User: The target is glutaredoxin from Natranaeroarchaeum: MSDPSITVYRLQACPFCERVIRTLDDLDLDYRSRFVEPMHSDRNVVKRVSGKRSVPALVDERTGVTMSESANIVEYLEGMYGGDT

The starting Fv, numbered sequentially along each chain: VH: QVQLVQSGAEVKKPGSSVKVSCKVSGGSFSYYIYNWVRQAPGQGLEWMGRIIPISGTANYAQKFQGRVTITADESTSTAYMELSSLRSEDTAVYYCARENEDDALDIWGQGTMVTVSS VL: DIQMTQSPSSLSASVGDRVTITCQASQDIDDDLNWYQHKPGKAPNLLISDASKLQTGVPSRFSGSGSGTHFTFTISSLQPEDIATYYCQHNDFDYPVTFGQGTKLEIK

Co-folded model of the target and the binder:
């Protein structure tokens, strides 16, 4: 399998994460999910990647963007990958 | 402006049930988490439970497990909390509150006074 | 469950005073701690999230700091409208929400 350029750090069933996942699906984008620990203090990987332990966090290796906050991520994805057909 | 508007005050008998509603207006309902918190007279804030509307998953404080049911109706943008087998110590103001991405309760309903008296 | 121990339980201070309230967590919660103001007859109001993030519209005299297990909430110059009970609160996704016992603040 090829590795997608987009990675989403998330929790299962987190509604803020689901907002981002829904947007990726609507845009027909490939992505990888990385699930974090439920306890905030245990989320060391996402802290190293984004500077925060909060989820969702997105890494786009093609553009070099790393970001947090689901509303910001949705705006980024729609702006970067959205368009008229 | 997002607002959480709760149902009105209730007076109940011991042993009965109460169902409080919390209607969300002015914003998204489905991509948030809704918590229920109460305050009895002279007491602090006490968390009762939460609902995640998109999955229908609810979690309850152990103290209320078996007596509380929290539900959500996405079509009406309304969360509900039902507390059964009421006792006088359940007399309190009941709040619904929206949980944001920082795990904080950023928007609160106005509160619903529930009085349980014989 | 994580226990939040808040100190002091009540406090009396003069207008213009610096007020400090502390909150101790029973285990490491990183910066995942929130502060609320609760005035009689009103709903609680979120002041600070993530230990130090001041909410929009909250006066800059309010601040928070700390991580791990020890957290501090400060009012730099107490105003008459700051009479309230203040709560710290911890919340993680799959864990029960916990509040401190509250600190009742009164003006002398």
């Amino acid at each position: 399998m090829s590795d997608p350029s987009i990675t989403v750090y998330r929790l299962q069933a987190c509604p803020f994460c689901e907002r981002v996942i829904r947007t990726l699906d609507d845009l027909d984008l490939d992505y990888r999910s990385r699930f974090v620990e439920p306890m905030h203090s245990d989320r060391n990987v996402v802290k190293r990647v984004s500077g925060k332990r909060s989820v969702p966090a997105l890494v786009d290796e093609r553009t070099g963007v790393t970001m947090s906050e689901s509303a910001n991520i949705v705006e980024y994805l729609e702006g970067m990958y959205g368009g008229d057909t | 402006q997002v607002q959480l508007v709760q149902s009105g005050a209730e007076v109940k008998k011991p042993g009965s049930s109460v169902k409080v509603s919390c209607k969300v207006s002015g914003g998204s309902f489905s991509y948030y988490i809704y918590n229920w918190v109460r305050q009895a007279p002279g007491q602090g804030l006490e968390w009762m439970g939460r609902i995640i509307p998109i999955s229908g998953t609810a979690n309850y404080a152990q103290k209320f497990q078996g007596r509380v049911t929290i539900t959500a109706d996405e079509s009406t943008s309304t969360a509900y909390m039902e507390l059964s087998s009421l006792r006088s110590e359940d007399t309190a103001v009941y709040y619904c509150a929206r949980e944001n991405e920082d795990d904080a309760l950023d928007i609160w309903g106005q509160g619903t006074m529930v009085t349980v008296s014989s | 469950d994580i226990q939040m121990t808040q100190s002091p339980s009540s406090l009396s201070a003069s207008v213009g005073d610096r007020v400090t309230i502390t909150c101790q967590a029973s285990q490491d919660i990183d910066d995942d701690l929130n502060w609320y103001q609760h005035k009689p007859g009103k709903a609680p109001n979120l002041l600070i999230s993530d230990a130090s993030k001041l909410q929009t519209g909250v006066p800059s005299r309010f601040s928070g700091s700390g991580s791990g297990t020890h957290f501090t909430f400060t009012i730099s110059s107490l105003q008459p409208e700051d009479i309230a009970t203040y709560y710290c609160q911890h919340n993680d996704f799959d864990y029960p929400v916990t509040f401190g016992q509250g600190t009742k603040l009164e003006i002398k």

Advisor: All structures and binding changes here are computed, and none is confirmed by measurement.

User: True or false: VH p.Ser30Lys + VH p.Glu101Phe + VL p.Phe93His is predicted to cost binding.

Advisor: True, the predicted loss is large. In the starting design, VH Glu101 in CDR-H3 hydrogen-bonds to target Ser70, VL Phe93 in CDR-L3 rests against target Leu11 and Cys14, and VH Ser30 in CDR-H1 grazes target Pro15. The variant has no reliable pose, and blame cannot yet be divided.

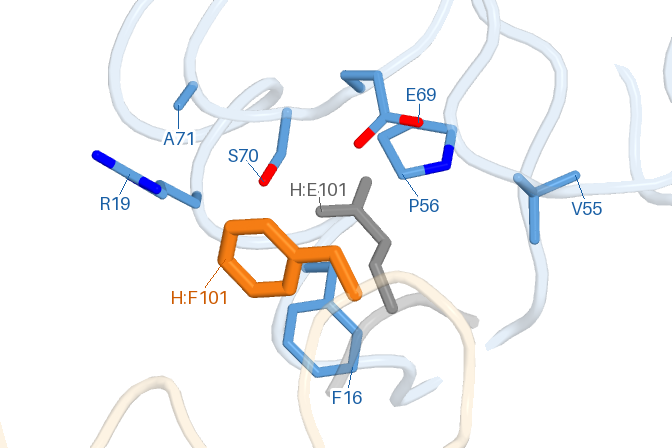
VH p.Glu101Phe overlaid on the earlier pose near target Phe16, Glu69 and Ser70, with the old side chain gray, the new orange and the target blue. Dashes in these pictures mark polar contacts in a single prediction; the text follows the consensus of the predictions, so the two can differ.

User: If we make VH p.Glu101Phe alone, do we lose predicted affinity?

Advisor: Yes, it falls sharply, again without a dependable pose. Glutamate lies against target Phe16, Pro56 and Glu69 and bonds to both the side chain and backbone of Ser70. Phenylalanine cannot make those bonds, which apparently matter more than repulsion from Glu69.

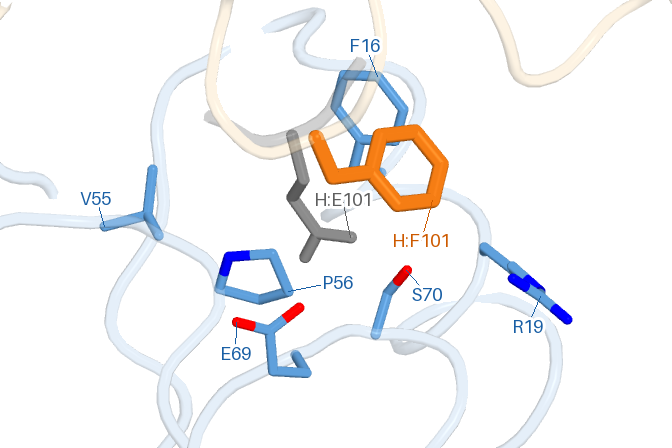
VH p.Glu101Phe overlaid on the earlier pose near target Phe16, Pro56 and Ser70.

User: Compare VH p.Ile54Leu + VL p.Asp30Thr + VL p.Asp92Ser with the incumbent: which is modelled to bind more tightly?

Advisor: The variant, which becomes the incumbent. VH Leu54 in CDR-H2 still covers target Pro15 and Glu18. VL Thr30 in CDR-L1 stays against target Ser41 and Arg53, giving up the Arg53 salt bridge. VL Ser92 in CDR-L3 packs less on target His40 but keeps the hydrogen bond to its backbone. Contacts are mostly lost, so they do not explain the gain.

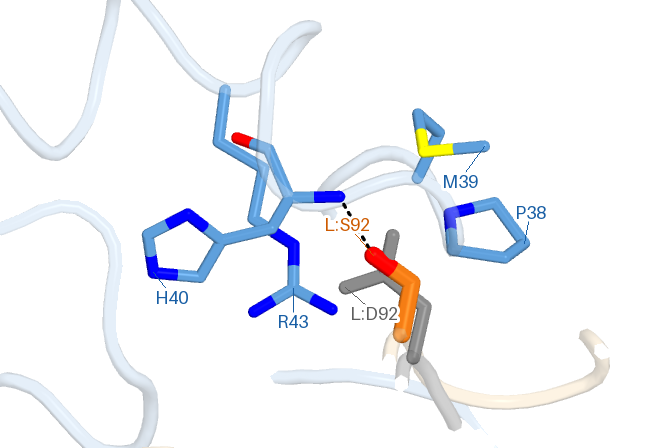
VL p.Asp92Ser beside target Met39 and His40.

User: In which direction does VH p.Leu54Ile + VH p.Ala104Ser + VL p.Thr30Asp push predicted binding?

Advisor: Downward. VH Ile54 keeps leucine's partners, and VH 104 in CDR-H3 has no steady contact either way. VL Asp30 forms salt bridges with target Lys47 and Arg53, so adding charge pairs is no guarantee of improvement.

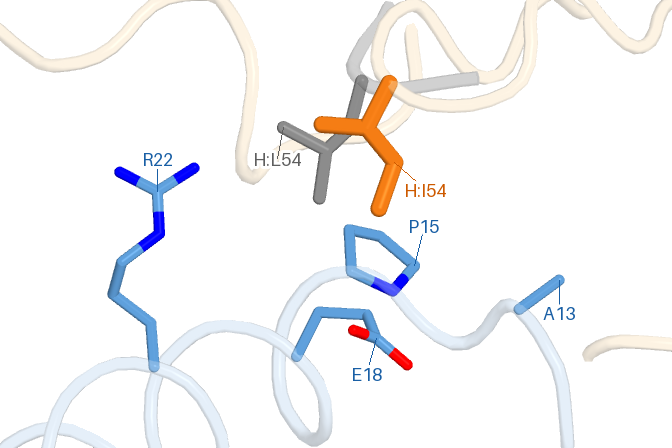
VH p.Leu54Ile beside target Pro15 and Glu18.

User: Claim: VH p.Ala104Thr + VL p.Asp32Asn is a better predicted binder than the incumbent. Agree or disagree?

Advisor: Agree, and both mutations carry forward. VH Thr104 still lacks a steady contact, and VL Asn32 in CDR-L1 meets target His40 as aspartate does. VH Asp102 gains a salt bridge with target Lys52, perhaps through a subtle loop shift that either mutation could cause.

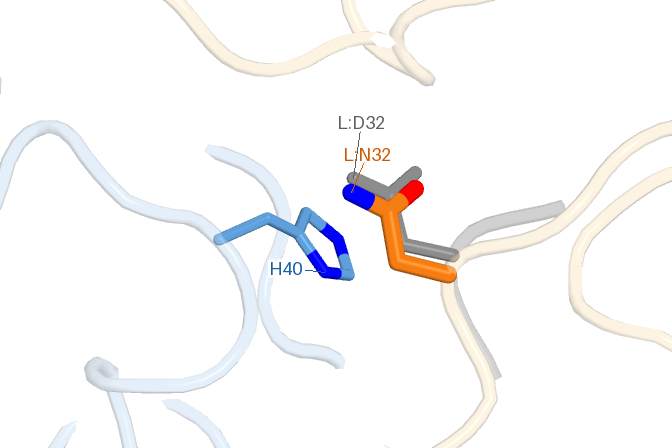
VL p.Asp32Asn beside target His40.

User: True or false: VL p.Thr30Lys + VL p.Asn32Phe + VL p.Asp94Ser is expected to cost binding.

Advisor: True, predicted binding drops. VL Lys30 leaves target Ser41 and Arg53, VL Phe32 trades His40 for Met39, Arg43 and Arg53, and VL Ser94 in CDR-L3 settles closer to Pro38. Salt bridges appear elsewhere, but VL Ser92 loses its bond to target His40, suggesting that the larger side chains disturb the fit.

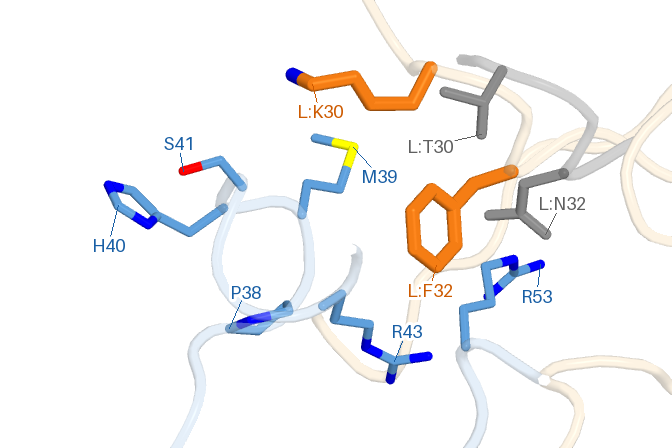
VL p.Asn32Phe + VL p.Thr30Lys near target Met39, His40 and Arg53.

User: If we make VL p.Thr30Phe + VL p.Phe93Tyr + VL p.Tyr95Lys, do we lose predicted affinity?

Advisor: Yes, heavily. VL Tyr93 adds hydrogen bonds to the backbone of target Ala13 and Cys14, but VL Phe30 leaves Ser41 and Arg53, and VL Lys95 in CDR-L3 keeps Met39 while losing Pro38. The VL Ser92 bond to target His40 goes too, so weakened contact along this loop may outweigh the new bonds.

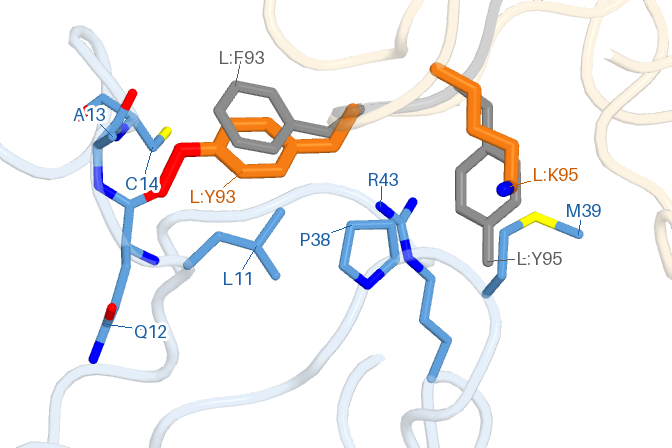
VL p.Phe93Tyr + VL p.Tyr95Lys near target Ala13, Cys14, Pro38 and Met39.

User: Compare VH p.Ser30Glu with the incumbent: which is modelled to bind more tightly?

Advisor: Neither; they look equivalent, so the incumbent stays. A glancing contact with target Pro15 becomes a salt bridge with Arg22. The pair may be too exposed to water to add much.

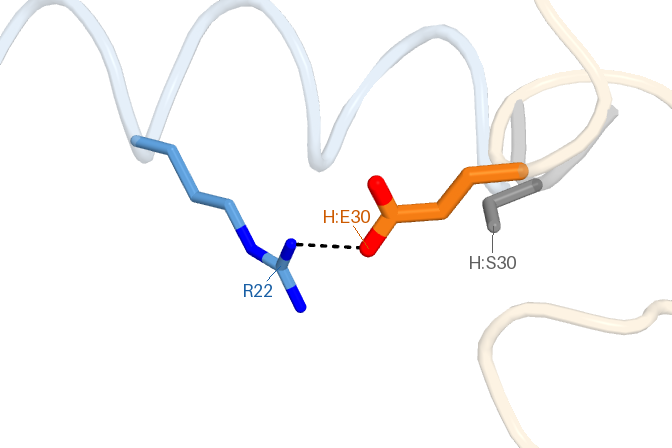
VH p.Ser30Glu beside target Arg22.

User: In which direction does VH p.Tyr31Arg + VL p.Tyr95Thr push predicted binding?

Advisor: Steeply downward, with no trustworthy pose. In the incumbent, VH Tyr31 in CDR-H1 leans on target Arg19, and VL Tyr95 covers Pro38 and Met39. Arginine could repel Arg19, and threonine may be too short to replace the ring; either could be responsible.

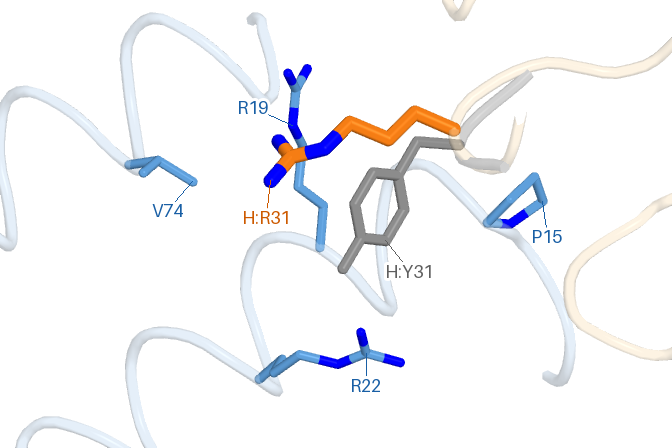
VH p.Tyr31Arg overlaid on the earlier pose near target Arg19 and Arg22.

User: Claim: VH p.Asp103Glu is a better predicted binder than the incumbent. Agree or disagree?

Advisor: Agree, and it takes over as incumbent. Aspartate at this CDR-H3 position only brushes target His40 and Arg43, whereas glutamate forms a salt bridge with Arg43. One extra methylene probably brings the charge within reach.

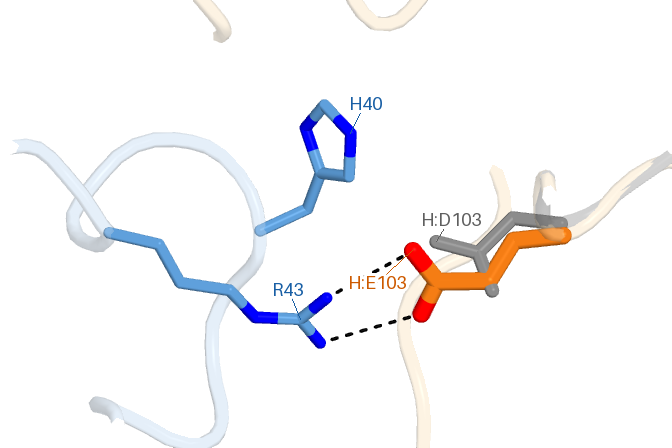
VH p.Asp103Glu beside target His40 and Arg43.

User: True or false: VH p.Leu54Ile + VH p.Glu101Ile + VL p.Phe93His is predicted to cost binding.

Advisor: True, the modelled loss is large and the pose uncertain. Like phenylalanine, isoleucine at VH 101 cannot hydrogen-bond to target Ser70, making it the likeliest cause. Replacing VH Leu54, now against target Pro15, Glu18 and Arg22, or VL Phe93 may contribute.

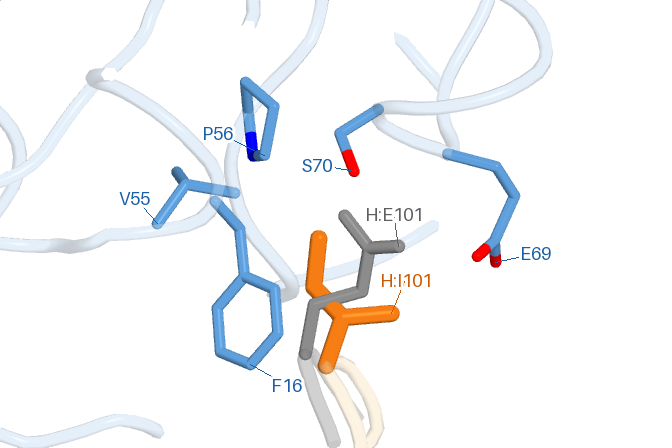
VH p.Glu101Ile overlaid on the earlier pose near target Phe16, Glu69 and Ser70.

User: If we make VH p.Tyr31Phe, do we lose predicted affinity?

Advisor: No, it is about the same, and tyrosine stays. Both rings lie against target Arg19, so the hydroxyl seems dispensable.

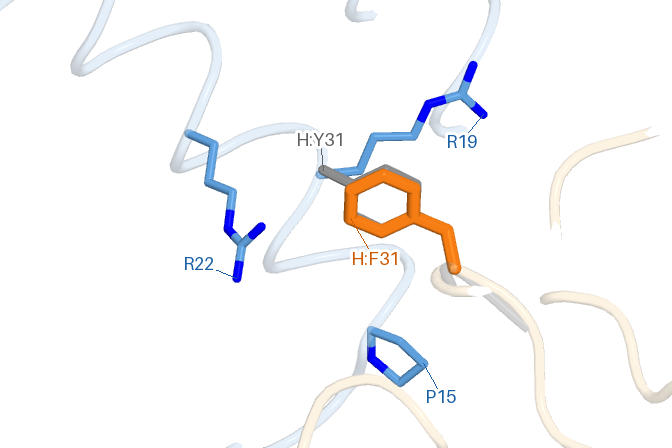
VH p.Tyr31Phe beside target Arg19.

User: Compare VH p.Ile52Phe + VL p.Asn32Asp with the incumbent: which is modelled to bind more tightly?

Advisor: The incumbent. VH Ile52 in CDR-H2 sits against target Pro15, whereas phenylalanine merely skims Ala13 and Pro15. VL Asp32 keeps the contact with target His40 but restores a charge. Poorer packing, that charge or both could explain the drop.

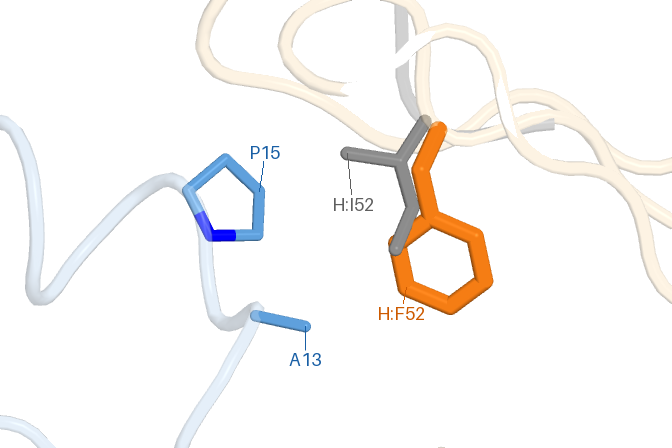
VH p.Ile52Phe beside target Ala13 and Pro15.

User: In which direction does VH p.Tyr31Trp + VH p.Ile33Leu + VL p.Phe93Met push predicted binding?

Advisor: Nowhere much, so none is adopted. VH Trp31 reaches target Arg22 as well as Arg19, VH Leu33 in CDR-H1 keeps Pro15 and Phe16, and VL Met93 adds Phe16 to Leu11 and Cys14. These sites seem to tolerate similar hydrophobic side chains, though effects could cancel.

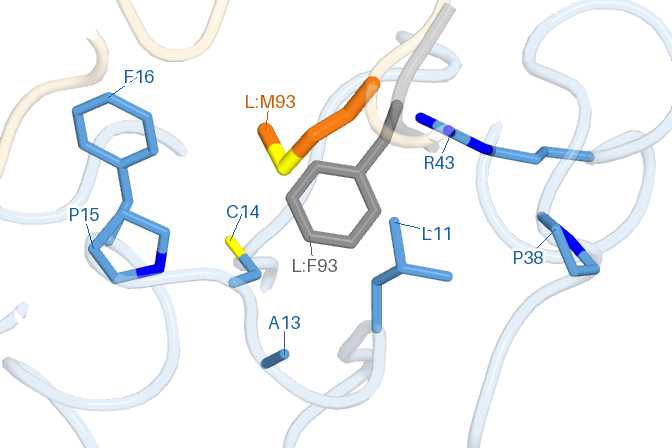
VL p.Phe93Met beside target Leu11, Cys14 and Phe16.

User: Claim: VL p.Phe93Tyr + VL p.Tyr95His is a better predicted binder than the incumbent. Agree or disagree?

Advisor: Disagree; it is predicted to bind worse. VL Tyr93 keeps target Leu11 but loses Cys14, and VL His95 keeps Met39 but loses Pro38. A new salt bridge from VL Asp31 to target Arg53 apparently cannot offset the thinner packing.

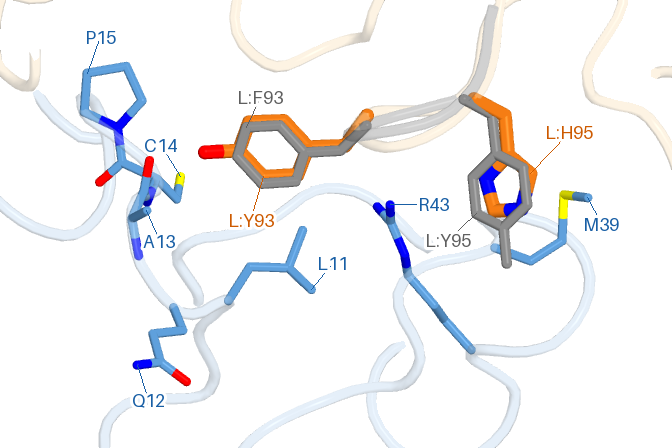
VL p.Phe93Tyr + VL p.Tyr95His near target Leu11, Cys14 and Met39.

User: Which design comes out best, and what does this target want?

Advisor: The incumbent, predicted to bind far better than the start, carries VH p.Ile54Leu + VH p.Asp103Glu + VH p.Ala104Thr + VL p.Asp30Thr + VL p.Asp32Asn + VL p.Asp92Ser: VH: QVQLVQSGAEVKKPGSSVKVSCKVSGGSFSYYIYNWVRQAPGQGLEWMGRIIPLSGTANYAQKFQGRVTITADESTSTAYMELSSLRSEDTAVYYCARENEDETLDIWGQGTMVTVSS VL: DIQMTQSPSSLSASVGDRVTITCQASQDITDNLNWYQHKPGKAPNLLISDASKLQTGVPSRFSGSGSGTHFTFTISSLQPEDIATYYCQHNSFDYPVTFGQGTKLEIK

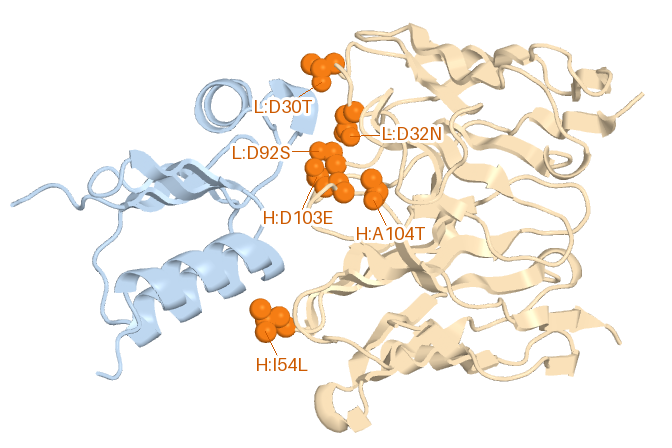
The final complex, target pale blue and binder pale orange, with side chains changed from the start as orange spheres.

The predictions favor glutamate at VH 101 to hydrogen-bond with target Ser70, and at VH 103 to reach Arg43. They favor aliphatic side chains at VH 33, 52 and 54 around target Pro15, an aromatic at VH 31 against Arg19, and a hydrophobic one at VL 93 against Leu11 and Cys14. Along target residues 38 to 41, they favor VL Tyr95 and small, neutral, polar residues at VL 30, 32 and 92, though these are only tested in combinations.

They argue against hydrophobic replacements for VH Glu101, bulk at VL 30 and 32, and counting on every new salt bridge to help.